Changing a minibinder against a Mucilaginibacter 4'-phosphopantetheinyl transferase

Target, a 4'-phosphopantetheinyl transferase superfamily protein or one domain of it: MISAGNDIVSFAEINPVRTTQPAFYKKFLTDIEVSQYQKLPGKLISFEHYVWLLWSAKEASFKHLQRFHPPLVFSPLKFVVTVDRAQKVDTLLDPDDIQPDTEYICYGQIIAAGAELSFESFLCSEYVHTVICDSMAAGKSHQGVRRIADPSPQHQSEKVREFCLEKLSRVKFEGKFDFIKSEHGVPSISDVQSGLTYPVSFSHHGQFVAYSFKM

Starting binder, 71 residues: MTYNPSSYGGRWRQLFYELSGLDLPIDSPEFAALFEKFVAANPDEFAKDDNDMDDSLDPEIIADFLDKYVA

The site has three parts. Binder helix 1 lies against target W55, F62 and the stretch from V73 to P76. A long, acidic binder loop runs past target K63, R161, G185 and the strand carrying H204. Binder helix 3 meets target R18, F24 and W52.

All structures and outcomes here come from computation, not experiment. Each mutant is made from the best design so far, the parent, and compared with it. Changes are always in the binder, and the residues they contact are the target's.

The first mutant combines K48R, M53Q and D54Q in the loop. K48 rests on target P153, M53 rests on Q66 and G185, and D54 forms a salt bridge with R161. The predicted verdict is an equivalent binder, so the parent stays. R48 adds hydrogen bonds to target Q156 and H204, and Q53 and Q54 bond to the target backbone. Binder D52 takes over the bridge to R161, which may cover for the missing acid.

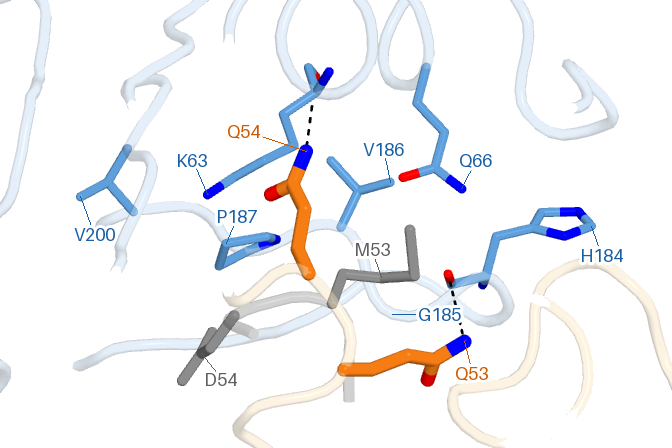
D54Q and M53Q near target K63, H184, G185 and P187, with old side chains gray, new ones orange and target residues blue. The close-ups each come from a single predicted structure, whose polar contacts are dashed; the discussion ignores those that don't recur across predictions.

L57H alters a loop residue whose backbone hydrogen-bonds to target E59. Were the binder to take it on, no change in binding would be expected. Histidine keeps that bond, which needs no particular side chain, and adds no contact of its own.

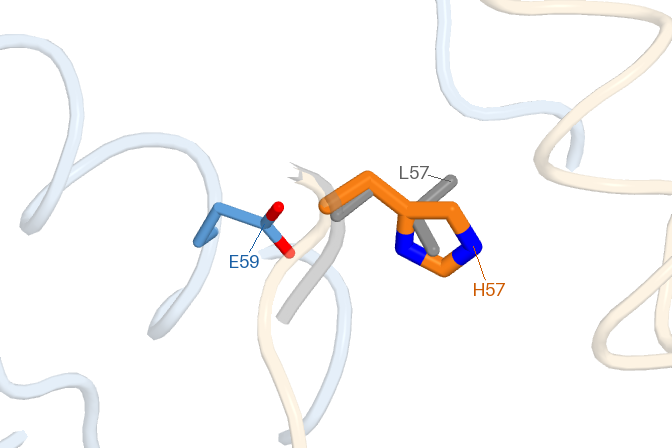
L57H beside target E59.

E60K reverses a charge in helix 3. E60 lies against target I14, N15 and W52, bonds to the N15 backbone and pairs with R18. This mutant is a drop, predicted to bind worse. Lysine only grazes the pocket, probably because its positive charge is unwelcome beside target R18.

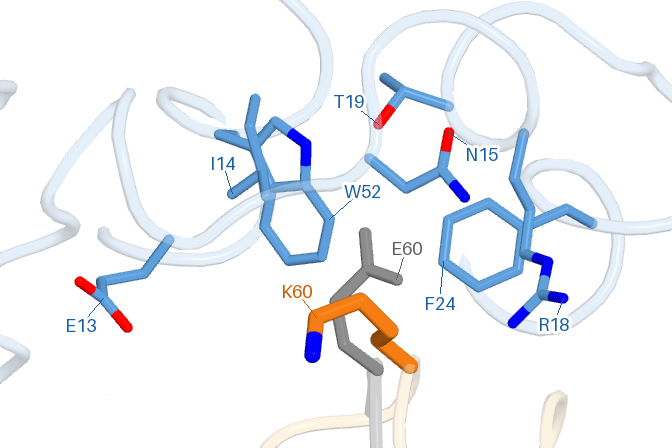
E60K with target I14, N15, R18 and W52.

Next come L15F and L19F in helix 1, with P59E in helix 3. L15 touches target W55 and P76, L19 touches K27, and P59 sits against F24, W52 and W55. The modelled hold on the target is far looser. Both phenylalanines reach additional aromatic residues, while the new glutamate bonds to target W55 but leaves F24. Burying a charge among aromatic rings is a plausible cost, though crowding by the phenylalanines could also contribute.

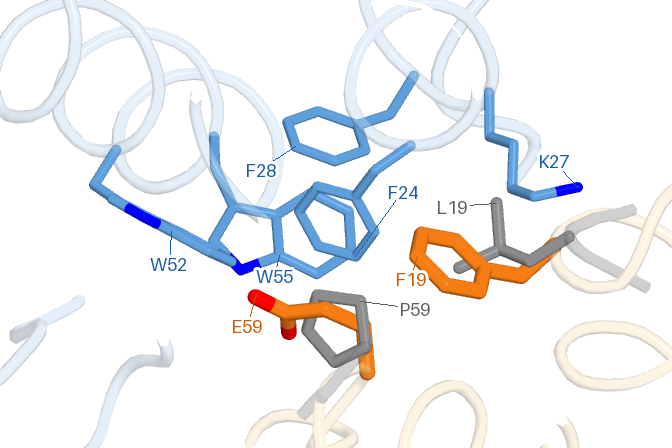
P59E and L19F among target F24, K27, F28, W52 and W55.

M53P replaces the loop methionine that leans on target Q66 and G185. The verdict, as computed, is an equivalent binder. Proline keeps G185 and trades Q66 for P187, suggesting that this spot accepts quite different shapes.

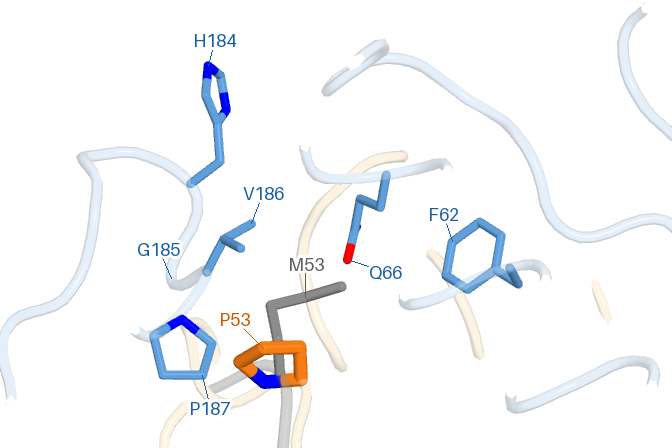
M53P near target Q66, G185 and P187.

N51Q lengthens a loop residue that hydrogen-bonds to the backbone of target G185. With this change, predicted binding stays about level. Glutamine loses the bond and merely brushes target K181, so the bond seems to contribute little.

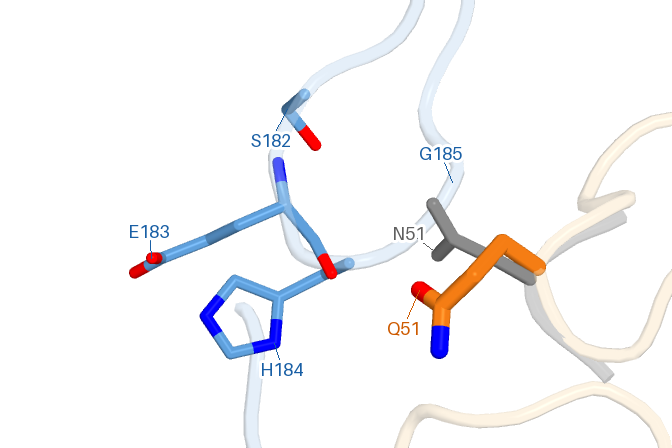
N51Q beside target S182 to G185.

E18Q removes a charge from helix 1, where E18 touches and hydrogen-bonds to target S75. The prediction is no gain, no loss. Glutamine makes the same contacts, as a serine hydroxyl can bond to an amide as well as to an acid.

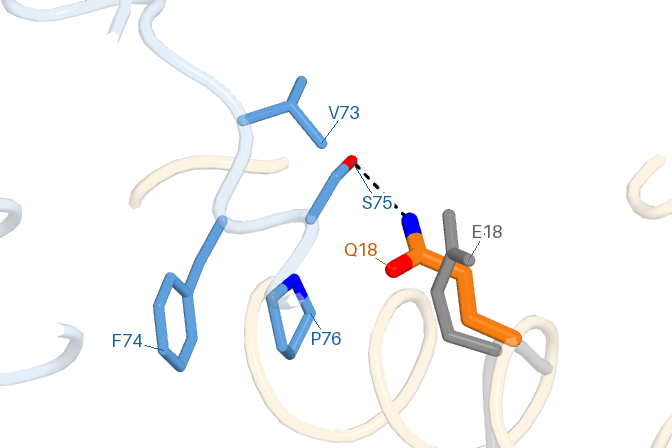
E18Q beside target V73 to P76.

The next mutant joins K48F and S56D in the loop with E60H in helix 3. K48 touches target P153, S56 bonds to D7, and E60 pairs with R18. The computed hold is tighter, and this becomes the parent. H60 keeps the glutamate's packing and its bond to the target N15 backbone, adds F24 and hydrogen-bonds to R18. D56 pairs with target K63 and bonds to S203 and the H204 backbone, despite lying near the acidic D7 and E59. F48 only skims target Q154. The fuller contacts at 56 and 60 are likely contributors, but no change is tested alone.

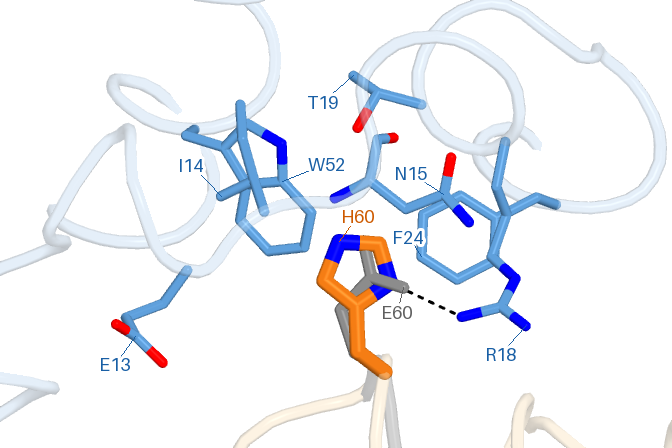
E60H with target I14, N15, R18, F24 and W52.

A63E puts an acid in helix 3, where alanine meets target R18 and F24. The predicted verdict is an equivalent binder, and the alanine stays. Glutamate keeps both contacts and adds a salt bridge to target K27, whose benefit may be cancelled by the cost of stripping water from the charges.

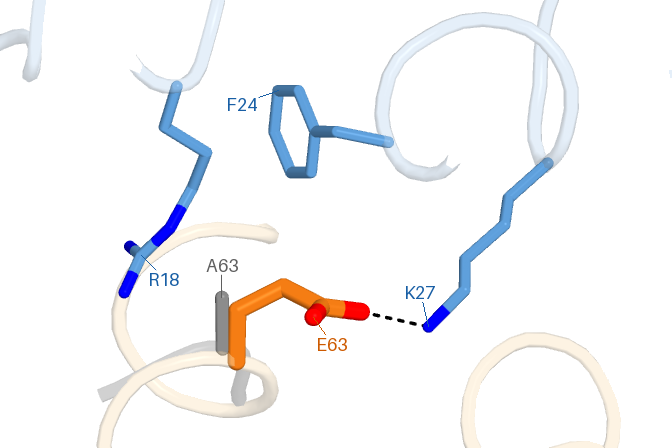
A63E with target R18, F24 and K27.

E18Y in helix 1 comes with D55N and D58G in the loop. E18 bonds to target S75, the D55 backbone bonds to K63, and D58 just reaches H205. Taking these on would bring a large predicted loss of binding. The binder no longer settles into a reliable position, so its contacts cannot be read. A bulky tyrosine or a loop loosened by glycine might be responsible.

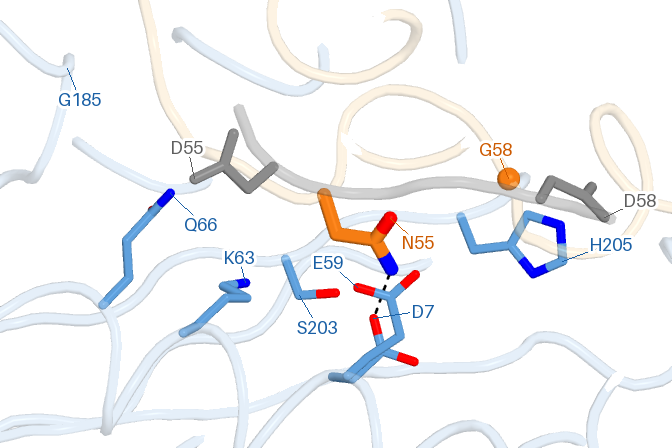
D55N and D58G near target E59, K63, S203 and H205.

L57F returns to the loop leucine whose backbone bonds to target E59. This one is a keeper, predicted to bind better, and is the new parent. Phenylalanine lies against target E59 and F74 and adds a backbone bond to W55. Elsewhere, binder R11 bonds to the target H184 backbone and binder D54 pairs with K181, while binder D56 loses its bridge to K63. The large nonpolar ring probably fills space that leucine and the more polar histidine leave unused.

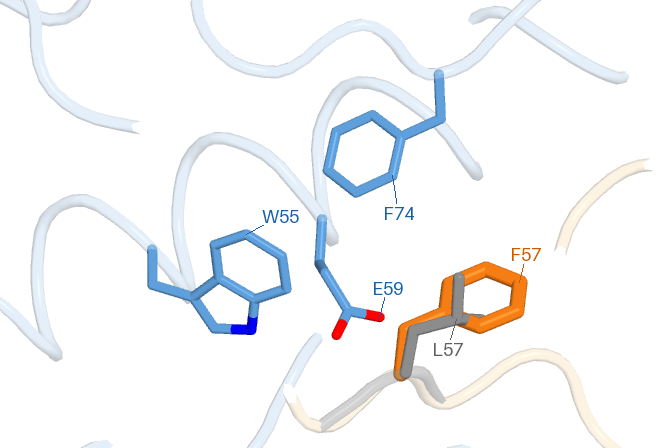
L57F with target W55, E59 and F74.

R11Q and E18M in helix 1 are combined with D58T in the loop. R11 touches target F62 and bonds to the H184 backbone, E18 bonds to S75, and D58 sits at the edge of H205. The predicted hold is much looser. Q11 bonds to the backbone of target L72 and F74 instead, M18 cannot bond to S75, and T58 has no lasting contact. Binder D54 also loses target K181. Both mutants that alter 18 and 58 together fare badly, which casts suspicion on those positions without separating them.

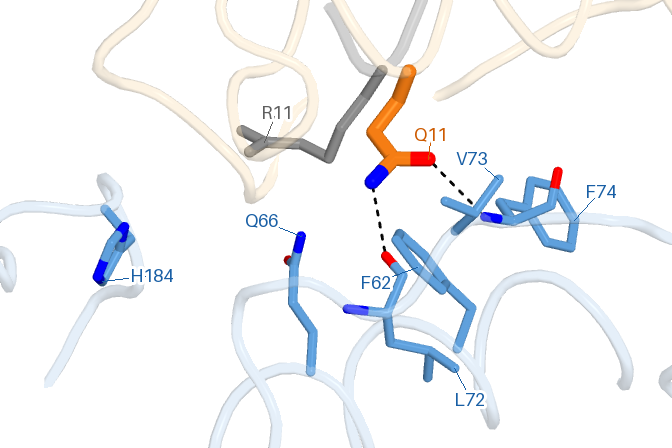
R11Q with target F62, L72, F74 and H184.

F48H, D50T and M53N all fall in the loop. In this parent, F48 rests on target Q154, D50 grazes K181, and the M53 backbone bonds to K181. The computed verdict is an impaired binder. None of the new residues keeps a stable contact, and the bridge to target K181 passes from binder D54 to D52. The loop appears to sit less well as a whole.

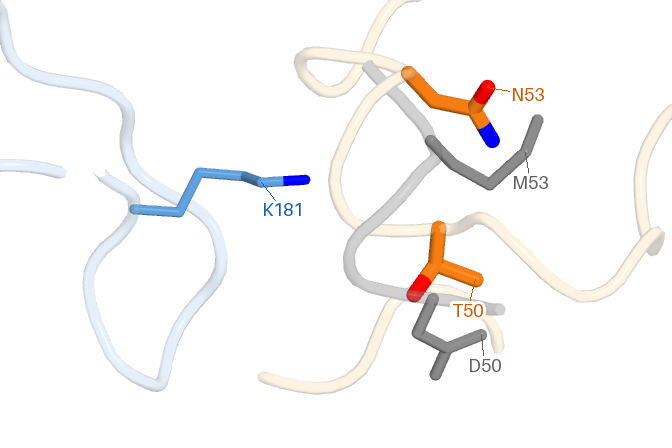
M53N and D50T near target K181.

L66Y changes a helix 3 residue with no regular contact with the target. Were it adopted, predicted binding would be about the same. Tyrosine makes no steady contact either, so the position seems to lie outside the interface.

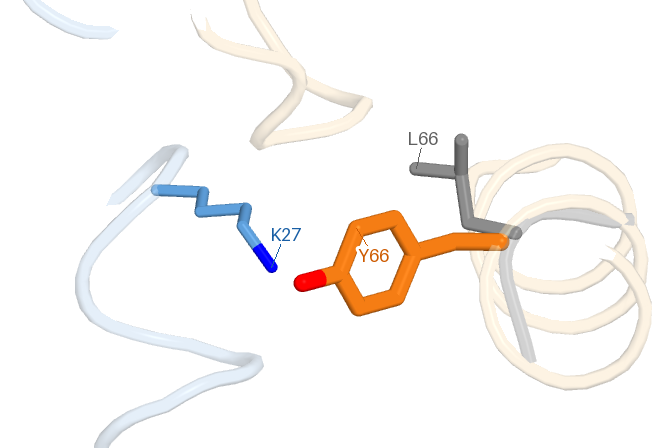
L66Y with target K27.

D52Q and D54Q in the loop accompany L66R in helix 3. D52 lightly touches target S157 and K181, D54 pairs with R161 and K181 and bonds to H204, and L66 has no steady partner. This is a drop, with weaker binding predicted. Q54 bonds to target S201 but forms no salt bridges, Q52 only brushes S157 and R161, and R66 stays clear. When D54Q was tolerated, in an earlier parent, binder D52 could stand in. Losing both acids probably leaves target R161 without a partner.

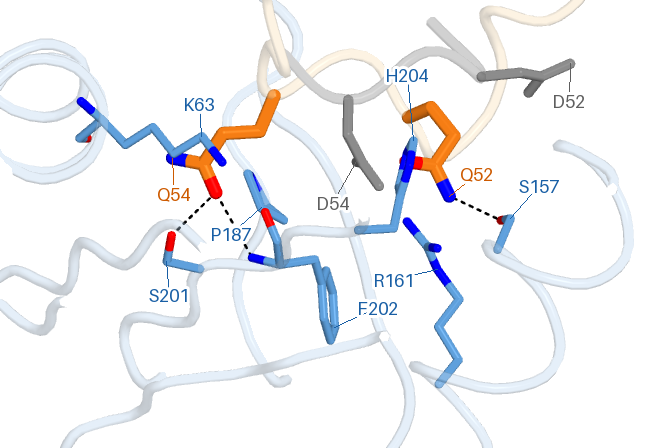
D54Q and D52Q near target K63, R161, S201 and H204, with the old binder laid onto the new pose.

P43A replaces a loop proline that has no lasting contact with the target. The modelled hold is far looser. Alanine makes no contact either, but further along, binder D44 leaves target P153, and binder N51 and M53 lose their backbone bonds to K181. Direct contacts at 43 cannot explain this, and the proline's rigidity may help set the loop's path.

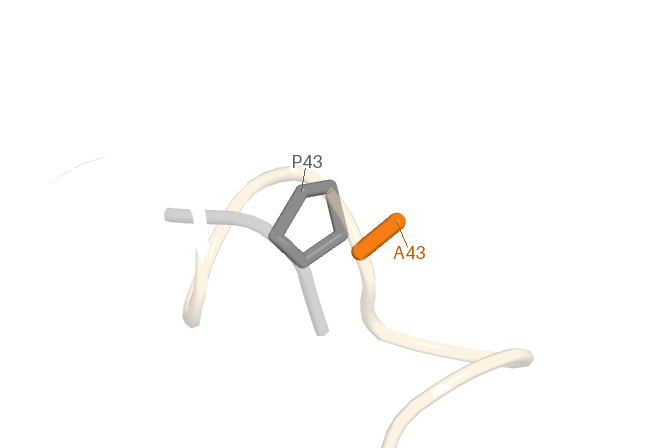
P43A, with no target residue close enough to be drawn.

F48L and D55S in the loop come with H60W in helix 3. F48 touches target Q154, the D55 backbone bonds to K63, and H60 occupies the pocket by N15 and R18. The predicted verdict is a severely impaired binder. L48 and S55 make only glancing contact. W60 still touches target I14, N15 and R18, but loses F24, W52 and the histidine's hydrogen bonds. Tryptophan may be too large here, though the loop changes could share the blame.

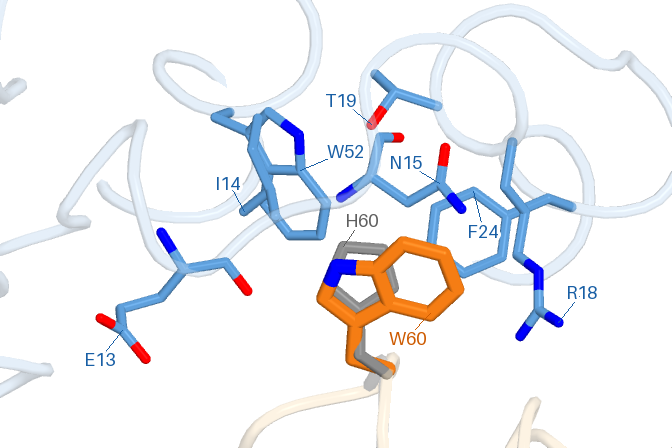
H60W with target I14, N15, R18, F24 and W52.

F48V, M53E and F57L alter the loop. F48 rests on target Q154, the M53 backbone bonds to K181, and F57 lies against E59 and F74. Taking them on would mean a predicted loss of binding. V48 loses touch and E53 only skims target G185. L57 keeps target F74 and the backbone bond to E59, but gives up the packing on E59 and the bond to W55. Undoing the helpful L57F likely accounts for some of the loss.

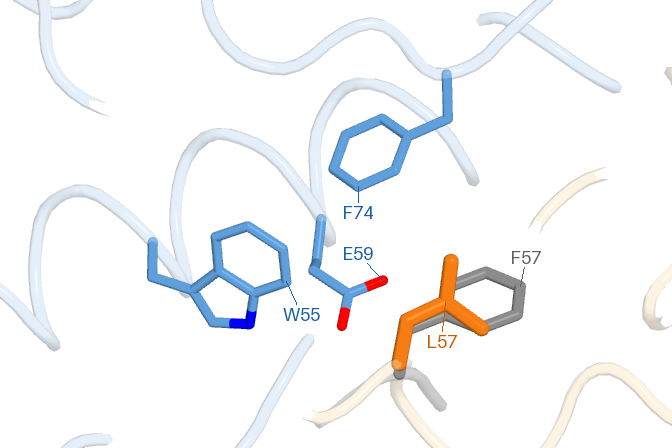
F57L with target W55, E59 and F74.

The best design carries K48F, S56D, L57F and E60H. It is predicted to bind far better than the starting binder, with a confidently modelled interface.

Final binder: MTYNPSSYGGRWRQLFYELSGLDLPIDSPEFAALFEKFVAANPDEFAFDDNDMDDDFDPHIIADFLDKYVA

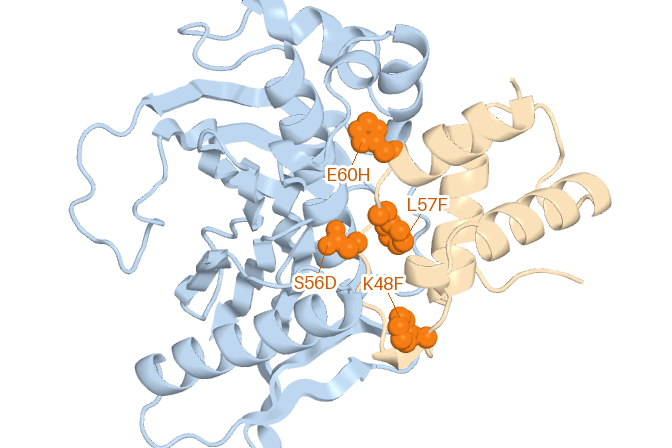
The final complex, with the target pale blue, the binder pale orange and side chains that differ from the start as orange spheres.

The predictions favor a binder that covers the target's aromatic surface with well-fitted nonpolar residues. The clearest case is phenylalanine at binder position 57, against target E59 and F74. Binder L15 and P59 cover target W55 and its neighbors, and are best kept, although they were changed only together and alongside L19F. Position 60 suits a medium-sized hydrogen-bonding residue, histidine or glutamate, beside target N15 and R18. Lysine is disfavored there, and tryptophan is suspect.

The predictions also favor acids facing the target's positive charges: binder D54, or D52 in its place, for target R161, and binder D64 and D67, never varied, for target R18. Binder D56 bonds to target S203 and H204, binder R11 reaches F62 and H184, and position 18 accepts glutamate or glutamine for target S75. Positions 51, 53, 63 and 66 each tolerate the single change tried, without gain. Avoid removing both acids at 52 and 54, be cautious with D55 and D58, and keep P43, which matters in the predictions despite having no steady contact with the target.